Interviewer: The target is an HPt domain-containing protein from Saccharospirillum, with this sequence: MSEQNPEPSDHLDEATLNELEALLEDDFVDLVETFLKDAQVRYDELAQTVKSTVAEDIRRAAHSFKGSSLNVGATRLAALCRELEDHAREGRIVYAKELLENIHHEMTVVDTLFRQRYL

The starting binder is a nanobody, with this sequence: EVQLVESGGGVVQPGGSLRLSCAASGFTIGLYRMYWYRQAAGIERELIASITSKGTTKYVDSVKGRFTISRDNSENTMYLQMNSLRAEDTGLYYCARRQVDLATITPTIGYWGQGTLVTVSS

Here is the predicted structure of the unmutated complex.
Amino acid sequence: MSEQNPEPSDHLDEATLNELEALLEDDFVDLVETFLKDAQVRYDELAQTVKSTVAEDIRRAAHSFKGSSLNVGATRLAALCRELEDHAREGRIVYAKELLENIHHEMTVVDTLFRQRYL
Amino acid sequence: EVQLVESGGGVVQPGGSLRLSCAASGFTIGLYRMYWYRQAAGIERELIASITSKGTTKYVDSVKGRFTISRDNSENTMYLQMNSLRAEDTGLYYCARRQVDLATITPTIGYWGQGTLVTVSS
Repeated sequence: MSEQNPEPSDHLDEATLNELEALLEDDFVDLVETFLKDAQVRYDELAQTVKSTVAEDIRRAAHSFKGSSLNVGATRLAALCRELEDHAREGRIVYAKELLENIHHEMTVVDTLFRQRYL
Repeated sequence: EVQLVESGGGVVQPGGSLRLSCAASGFTIGLYRMYWYRQAAGIERELIASITSKGTTKYVDSVKGRFTISRDNSENTMYLQMNSLRAEDTGLYYCARRQVDLATITPTIGYWGQGTLVTVSS
């Protein structure tokens, strides 16, 4: 059973990460590095779409980043991307800058945790 | 950005020895399972040896006892020591690393060197 409220579990799905580590063994380090590189690319693309204020572009970029984040158990990052995706789907871009800032902060938290723990 | 460069190949008599090197850049070689493959003319690439991040080695039967895989993490380089070489060891030797596809979470061989030629002839 997972323990209540250690700070890393607020950001990451520990069960998913443990399963991935067991499944991939030595290849798990590559997954982590690939995700961190992908996350930076996804964030940069998302930031450009927020600057453009084109709601469909924001939705698409947020959806993609959400998917990548879920695949590695970065569940808080995925939830922030989902929130931005949902707003963009409805044409509501007024919150996009604030959500982008929260996404960037969470991405740096995940980056730090992953590097400290696995790299 | 990930790059693998093999060297050390050459022409050698049967019974001779060669040491191949695989210099890695763009990643820390000691964190990954690394592979040596070889390819003789007209044949598909054959896996011949691997070394895990923890140093566990594995060899195909045809090279076991003759070839030794190793690495030097301070030089970010993997080696293949080949002793008691035979004519059938002639071929192009590659080092390789896998990568994981984020969408499918499956490992594939994602990175190859260009190869170094070993010729064993009288």

Where do they meet?

Designer: All structures and effects on binding here are computed predictions, not laboratory measurements. Numbering runs sequentially along each chain, without an antibody scheme.

The site is mostly helical, with acidic residues beside hydrophobic ones. The binder's CDR3 loop lays Val100, Leu102, Ile105 and Pro107 across a surface that includes target Leu24, Asp27, Leu31 and Phe35. Binder Arg97 and Arg98 form salt bridges with target Asp30 and Asp27, respectively. Asp26, in a target loop, meets binder Arg33 from CDR1 and Ser53 from CDR2.

Interviewer: Does R33Y with L102F render the binder less effective?

Designer: Yes, it is predicted to be far less effective. Binder Arg33 originally rests against target Asp26, while Leu102 lies against target Thr34, Phe35 and Asp38 and makes a backbone hydrogen bond to Asn71. The variant has no reliable placement on the target. Either aromatic ring may fit poorly, but their effects cannot be separated.

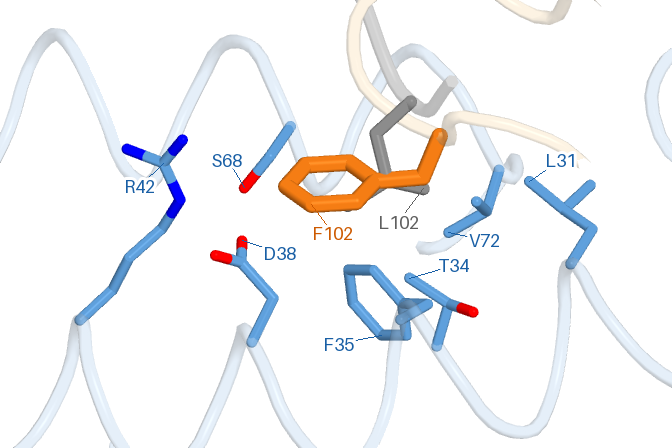
L102F is shown with the old side chain gray, the new one orange, and target residues, including Thr34, Phe35 and Asp38, blue. Here and below, any dashes link polar atoms that lie close in one sampled model; the text counts only contacts that most of the models share.

Interviewer: Does V100A confer improved recognition of the target?

Designer: No, predicted recognition worsens greatly. Binder Val100 sits against target Leu24, Asp27 and Leu31, with a backbone hydrogen bond to Asp30. With alanine, the binding arrangement becomes uncertain. Losing valine's methyl groups probably leaves this partly hydrophobic spot underfilled.

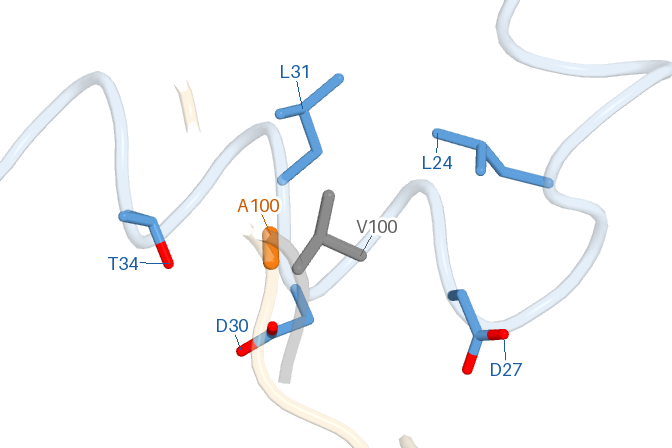
V100A is shown among target Leu24, Asp27, Asp30, Leu31 and Thr34.

Interviewer: Does P107L improve binding?

Designer: No, it makes predicted binding worse, so the starting design remains the running best. Binder Pro107 lies against target Asp27, whereas the leucine variant cannot be placed with confidence. Proline restricts the backbone and may help hold CDR3 in shape.

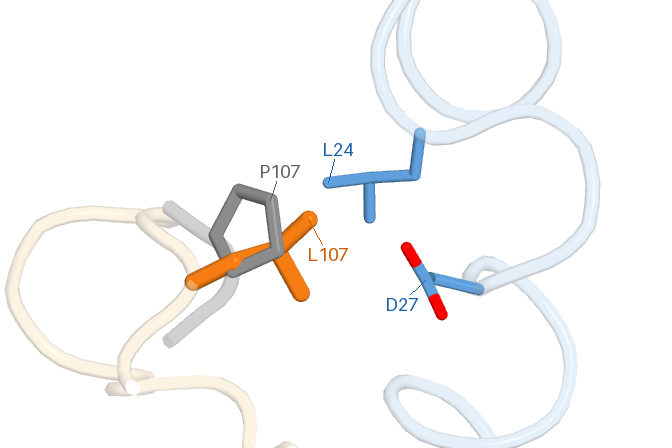
P107L is shown beside target Leu24 and Asp27.

Interviewer: Characterise the effect of R33S together with R97K.

Designer: Favourable: predicted binding improves, and this variant becomes the running best. Binder Ser33 keeps arginine's contact with target Asp26 and adds a hydrogen bond to it. Binder Lys97 preserves the salt bridge with target Asp30, though Val100 loses its contact with target Leu24. A small hydroxyl-bearing side chain plausibly suits the nearby carboxylate, but neither replacement can take the credit alone.

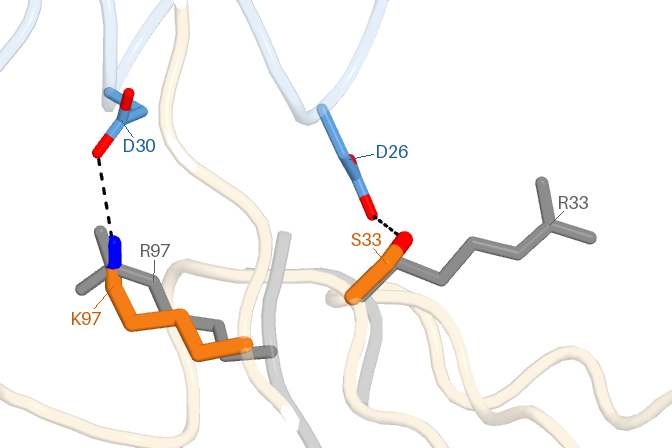
R33S and R97K are shown with target Asp26 and Asp30.

Interviewer: Does Q99R make the binder stick better?

Designer: No, predicted binding stays roughly where it was, and the replacement is not kept. Gln99 in CDR3 only grazes target Asp30, and arginine only grazes Asp30 and Thr34. A positive charge might seem suited to this acidic surface, but no salt bridge appears.

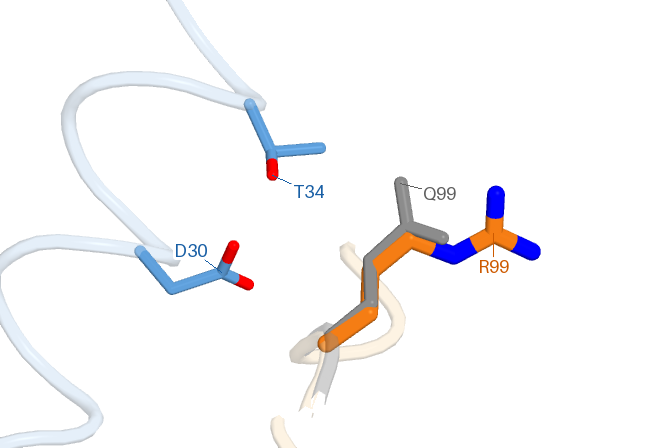
Q99R is shown near target Asp30 and Thr34.

Interviewer: What happens when the binder carries V100I?

Designer: Binding is expected to deteriorate, so valine stays. Isoleucine retains valine's contacts with target Asp27, Asp30 and Leu31, including the backbone hydrogen bond to Asp30. However, binder Pro107 loses its contact with target Asp27. The extra carbon may nudge the loop out of place, which, alongside the alanine result, suggests a narrow size preference.

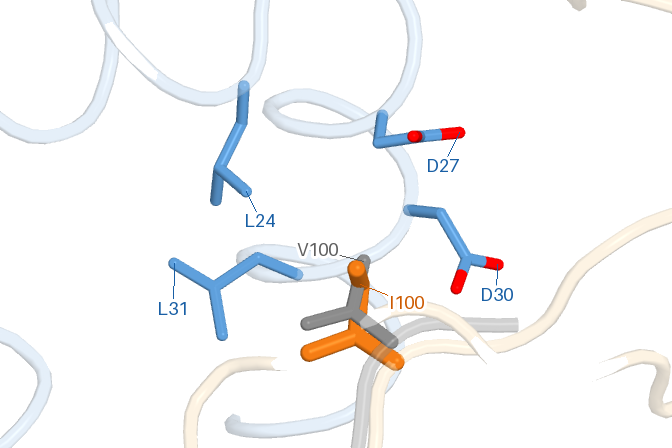
V100I is shown among target Leu24, Asp27, Asp30 and Leu31.

Interviewer: Does Q99K render the binder less effective?

Designer: No, it is predicted to be about equally effective, and the running best is unchanged. Where binder Gln99 skims target Asp30, lysine skims Asp30 and Thr34. As with arginine, merely putting a positive charge near an acid seems to add little.

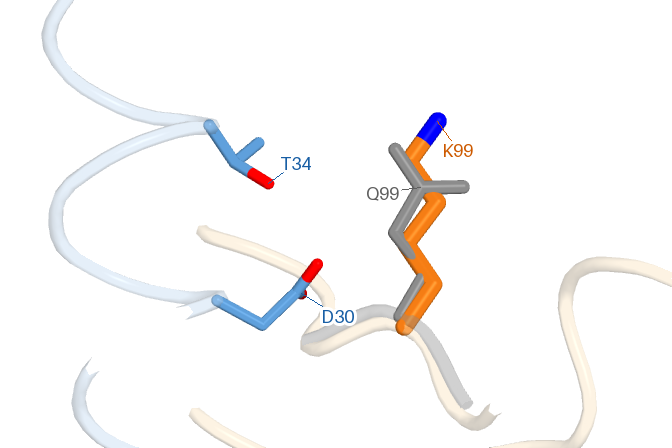
Q99K is shown near target Asp30 and Thr34.

Interviewer: Does Y32A confer improved recognition?

Designer: Yes, modelled recognition improves, and Y32A joins R33S and R97K in the running best. Tyr32 in CDR1 lies against target Val29 and Asp30 and hydrogen-bonds to Glu33. Alanine gives these up and only brushes target Asp26, so the contacts do not explain the gain. Removing the bulky ring might let the neighbouring loops settle more easily.

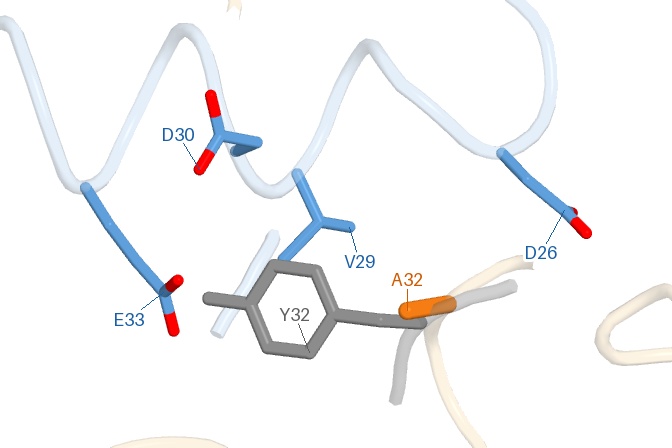
Y32A is shown with target Asp26, Val29, Asp30 and Glu33.

Interviewer: Does R98N with L102H improve binding?

Designer: No, the pair makes predicted binding far worse and is dropped. Binder Arg98 rests on target Asp27 and forms a salt bridge with it, while Leu102 covers target Thr34, Phe35 and Asp38. No dependable arrangement emerges for the variant. Asparagine removes a complementary charge, and histidine brings polarity to a partly hydrophobic patch. Either or both could be responsible.

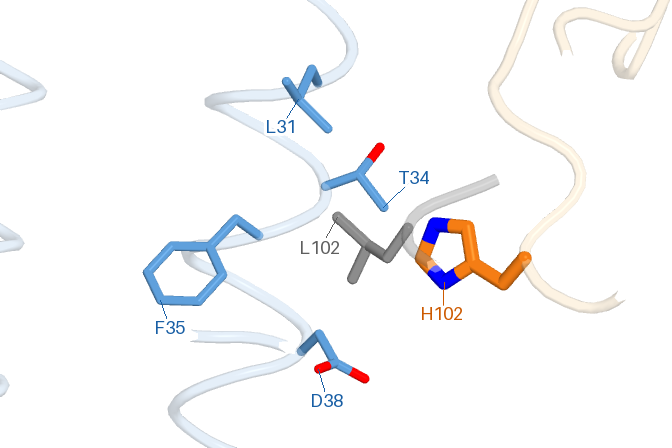
L102H is shown with the variant laid onto the earlier design's pose, beside target Leu31, Thr34, Phe35 and Asp38.

Interviewer: Characterise the effect of A103L.

Designer: Neutral: predicted binding is essentially unaltered, and alanine stays. Both side chains at this CDR3 position make only glancing contact with target Asn71. The added hydrophobic bulk apparently finds little to bury itself against.

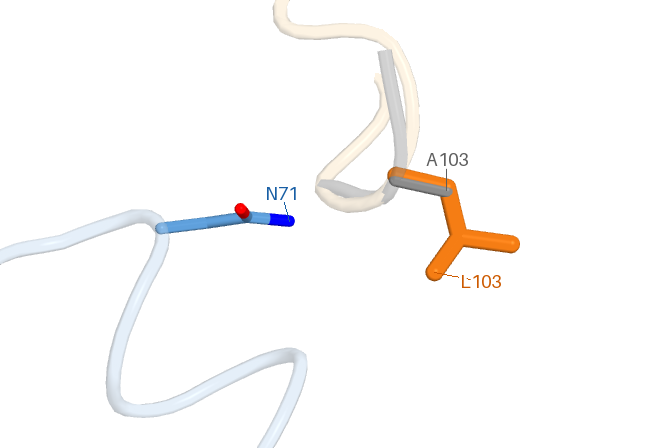
A103L is shown beside target Asn71.

Interviewer: Does V100D make the binder stick better?

Designer: No, it makes computed binding much worse, so valine is retained. Binder Val100 nestles against target Asp27 and Leu31, with its backbone bonded to Asp30, while the aspartate variant has no trustworthy placement. A carboxylate here would probably be repelled by those target acids and be a poor partner for the leucine.

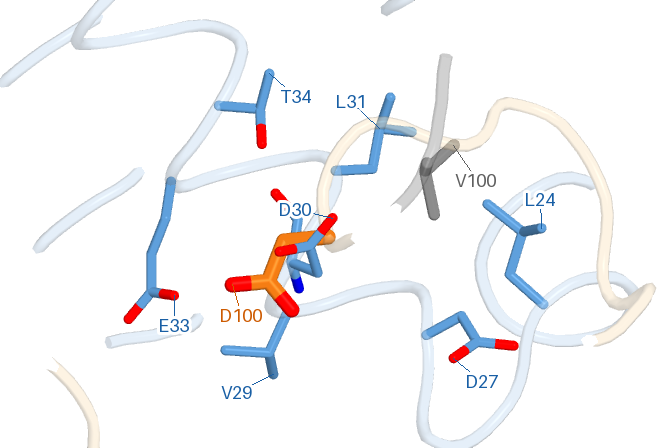
V100D is shown with the variant laid onto the earlier design's pose, among target residues including Leu24, Asp27, Asp30 and Leu31.

Interviewer: What happens when the binder carries S33L and T52N?

Designer: Binding is expected to deteriorate sharply, and neither replacement is kept. Binder Ser33 hydrogen-bonds to target Asp26, which Thr52 in CDR2 touches only lightly. How the variant would sit is unclear. Leucine has no hydroxyl to offer the aspartate and may crowd it, though a contribution from T52N cannot be excluded.

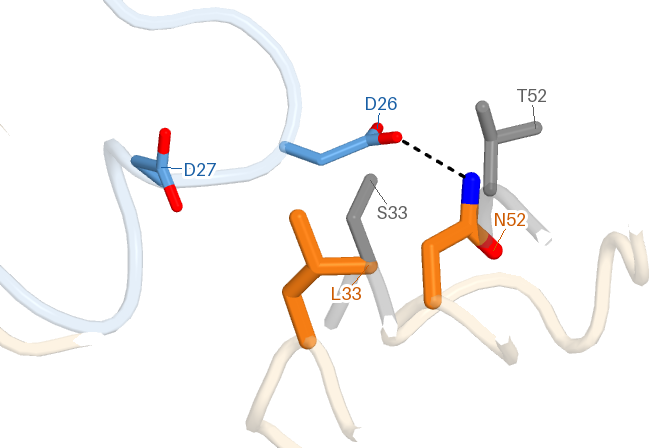
S33L and T52N are shown with target Asp26 and Asp27.

Interviewer: Does Q99L render the binder less effective?

Designer: No, it is predicted to be more effective, and Q99L enters the running best. Glutamine grazes target Asp30, and leucine still only grazes Asp30 and Thr34, but contacts shift elsewhere. Binder Leu31 now meets target Leu119, binder Lys97 gains a salt bridge with target Glu33, and binder Val100 settles against target Asp30. In exchange, Val100 loses its backbone hydrogen bond to that aspartate, and both it and binder Arg98 lose their packing against target Asp27.

Leucine may therefore act indirectly, by changing how CDR3 sits. Arginine and lysine reach the same target residues without benefit, so those light contacts are unlikely to be the reason.

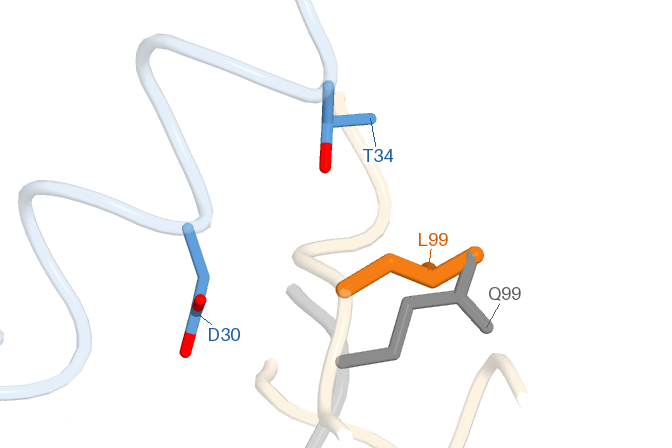
Q99L is shown near target Asp30 and Thr34.

Interviewer: Does L102V confer improved recognition?

Designer: No, predicted recognition is about the same, so leucine stays. Valine keeps the contacts with target Thr34, Phe35 and Ser68 and the backbone hydrogen bond to Asn71, but no longer reaches Asp38. Meanwhile, binder Val100 regains target Asp27, binder Ala103 adds a backbone hydrogen bond to target Asn71, and binder Ile105 meets target Leu31. These adjustments may compensate for the shorter side chain.

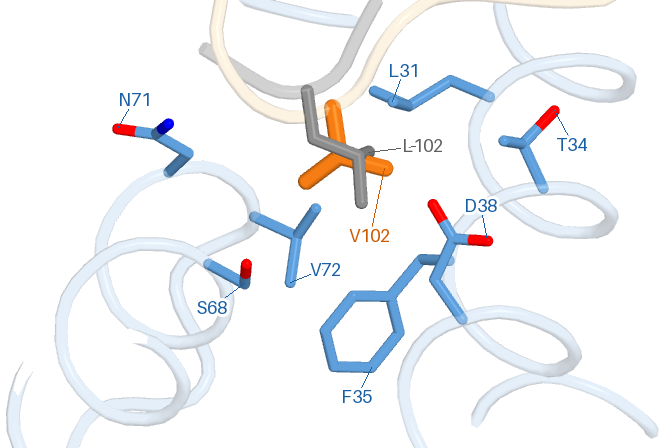
L102V is shown among target residues including Thr34, Phe35, Asp38, Ser68 and Asn71.

Interviewer: Does S33A improve binding?

Designer: No, it makes predicted binding far worse, and serine stays. In the running best, binder Ser33 holds target Asp26 through both backbone and side-chain hydrogen bonds, whereas alanine hardly reaches it. Binder Thr52 gains contact with target Asp26, and binder Val100 gains target Asp27 while losing a backbone hydrogen bond to target Thr34. Since the replacement removes only a hydroxyl, that group appears important for anchoring CDR1.

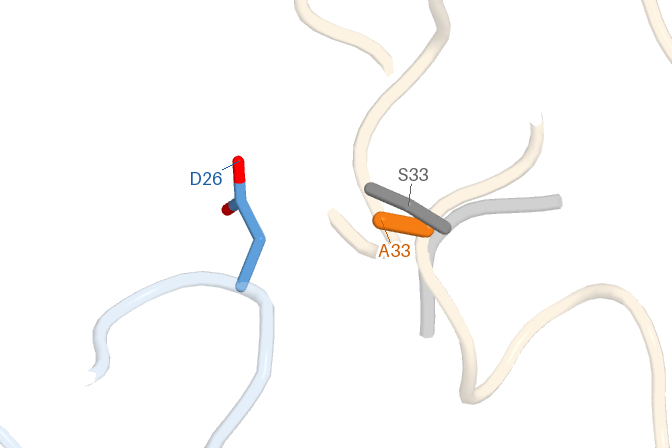
S33A is shown beside target Asp26.

Interviewer: Characterise the effect of P107A.

Designer: Strongly unfavourable: predicted binding suffers greatly, so proline is retained. Binder Pro107 rests against target Leu24 and Asp27, and alanine keeps only Asp27. Farther away, binder Leu31 loses target Leu119, and binder Lys97 loses its salt bridge with target Glu33. The backbone hydrogen bond of binder Val100 moves from target Thr34 to Asp30.

New contacts, from binder Val100 to target Asp27 and binder Leu102 to target Leu31, evidently do not compensate. Since leucine also fares worse at position 107, the shape and rigidity of proline's ring probably matter.

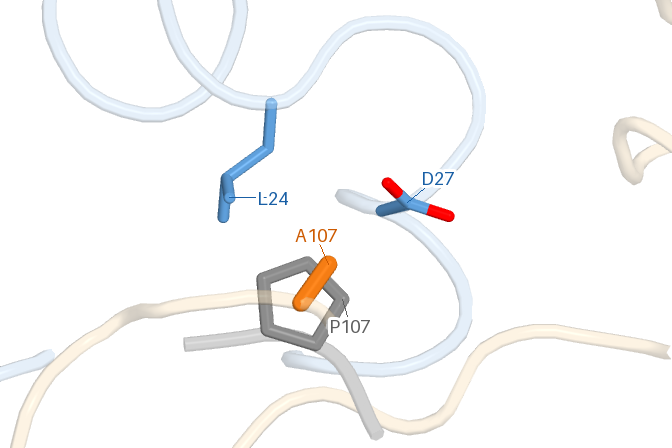
P107A is shown beside target Leu24 and Asp27.

Interviewer: Does S33A with T108K make the binder stick better?

Designer: No, it makes modelled binding far worse, and the pair is not kept. Binder Ala33 again trades serine's hydrogen bonds with target Asp26 for a faint contact. Neither threonine nor lysine at CDR3 position 108 engages the target consistently, and binder Leu31 loses its contact with target Val29. S33A alone produces a large drop, so it could account for this one, with no sign of rescue by T108K.

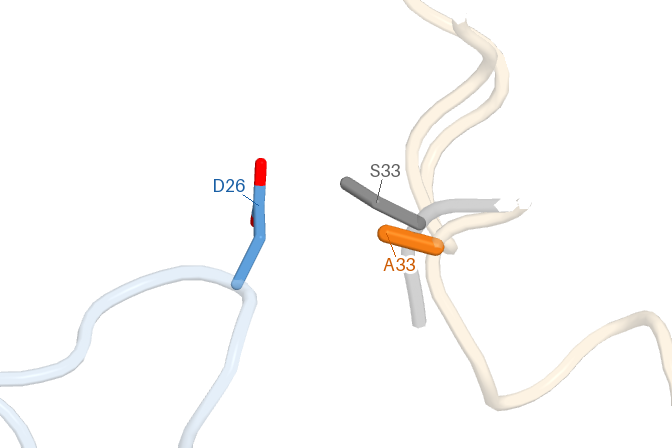
S33A, from the variant that also carries T108K, is shown beside target Asp26.

Interviewer: Which design is best overall?

Designer: The one carrying Y32A, R33S, R97K and Q99L. It is predicted to bind far better than the starting design, although confidence in its modelled interface is moderate. Its sequence is: EVQLVESGGGVVQPGGSLRLSCAASGFTIGLASMYWYRQAAGIERELIASITSKGTTKYVDSVKGRFTISRDNSENTMYLQMNSLRAEDTGLYYCAKRLVDLATITPTIGYWGQGTLVTVSS

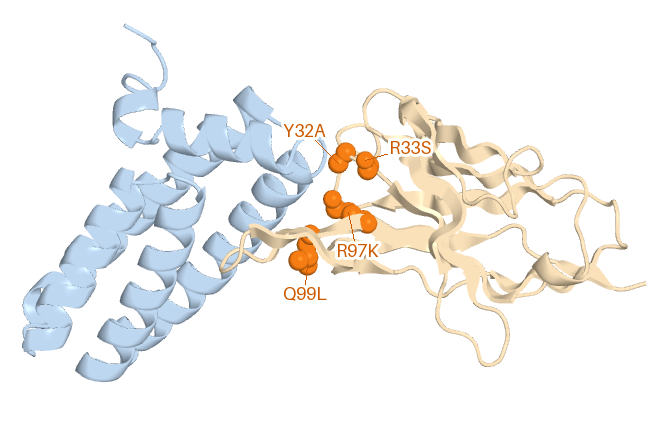
The whole final complex is shown with the target pale blue, the binder pale orange, and the side chains changed by Y32A, R33S, R97K and Q99L as orange spheres.

Interviewer: What does this target want from a binder?

Designer: The predictions favour well-placed polar partners for its acids. Binder Ser33 and Ser53 hydrogen-bond to target Asp26, binder Arg98 pairs with target Asp27, and binder Lys97 pairs with target Asp30 and Glu33.

They also favour closely fitted aliphatic side chains along CDR3: valine at 100 against target Leu31, leucine or valine at 102 against target Thr34 and Phe35, and proline at 107 against target Leu24 and Asp27. Binder Ile105 covers target Leu20 and Leu24, though no variant probes it. At the margins, alanine is preferred to tyrosine at binder position 32, and leucine to glutamine at 99, perhaps for indirect reasons. Positive charge at 99 and added bulk at 103 bring no clear predicted gain.

The predictions argue against removing the binder's Ser33 hydroxyl, replacing Pro107, or making Val100 smaller, larger or acidic. Rings at 102, bulky replacements at 33 and loss of the charge at 98 also look unfavourable, although that evidence comes only from paired replacements.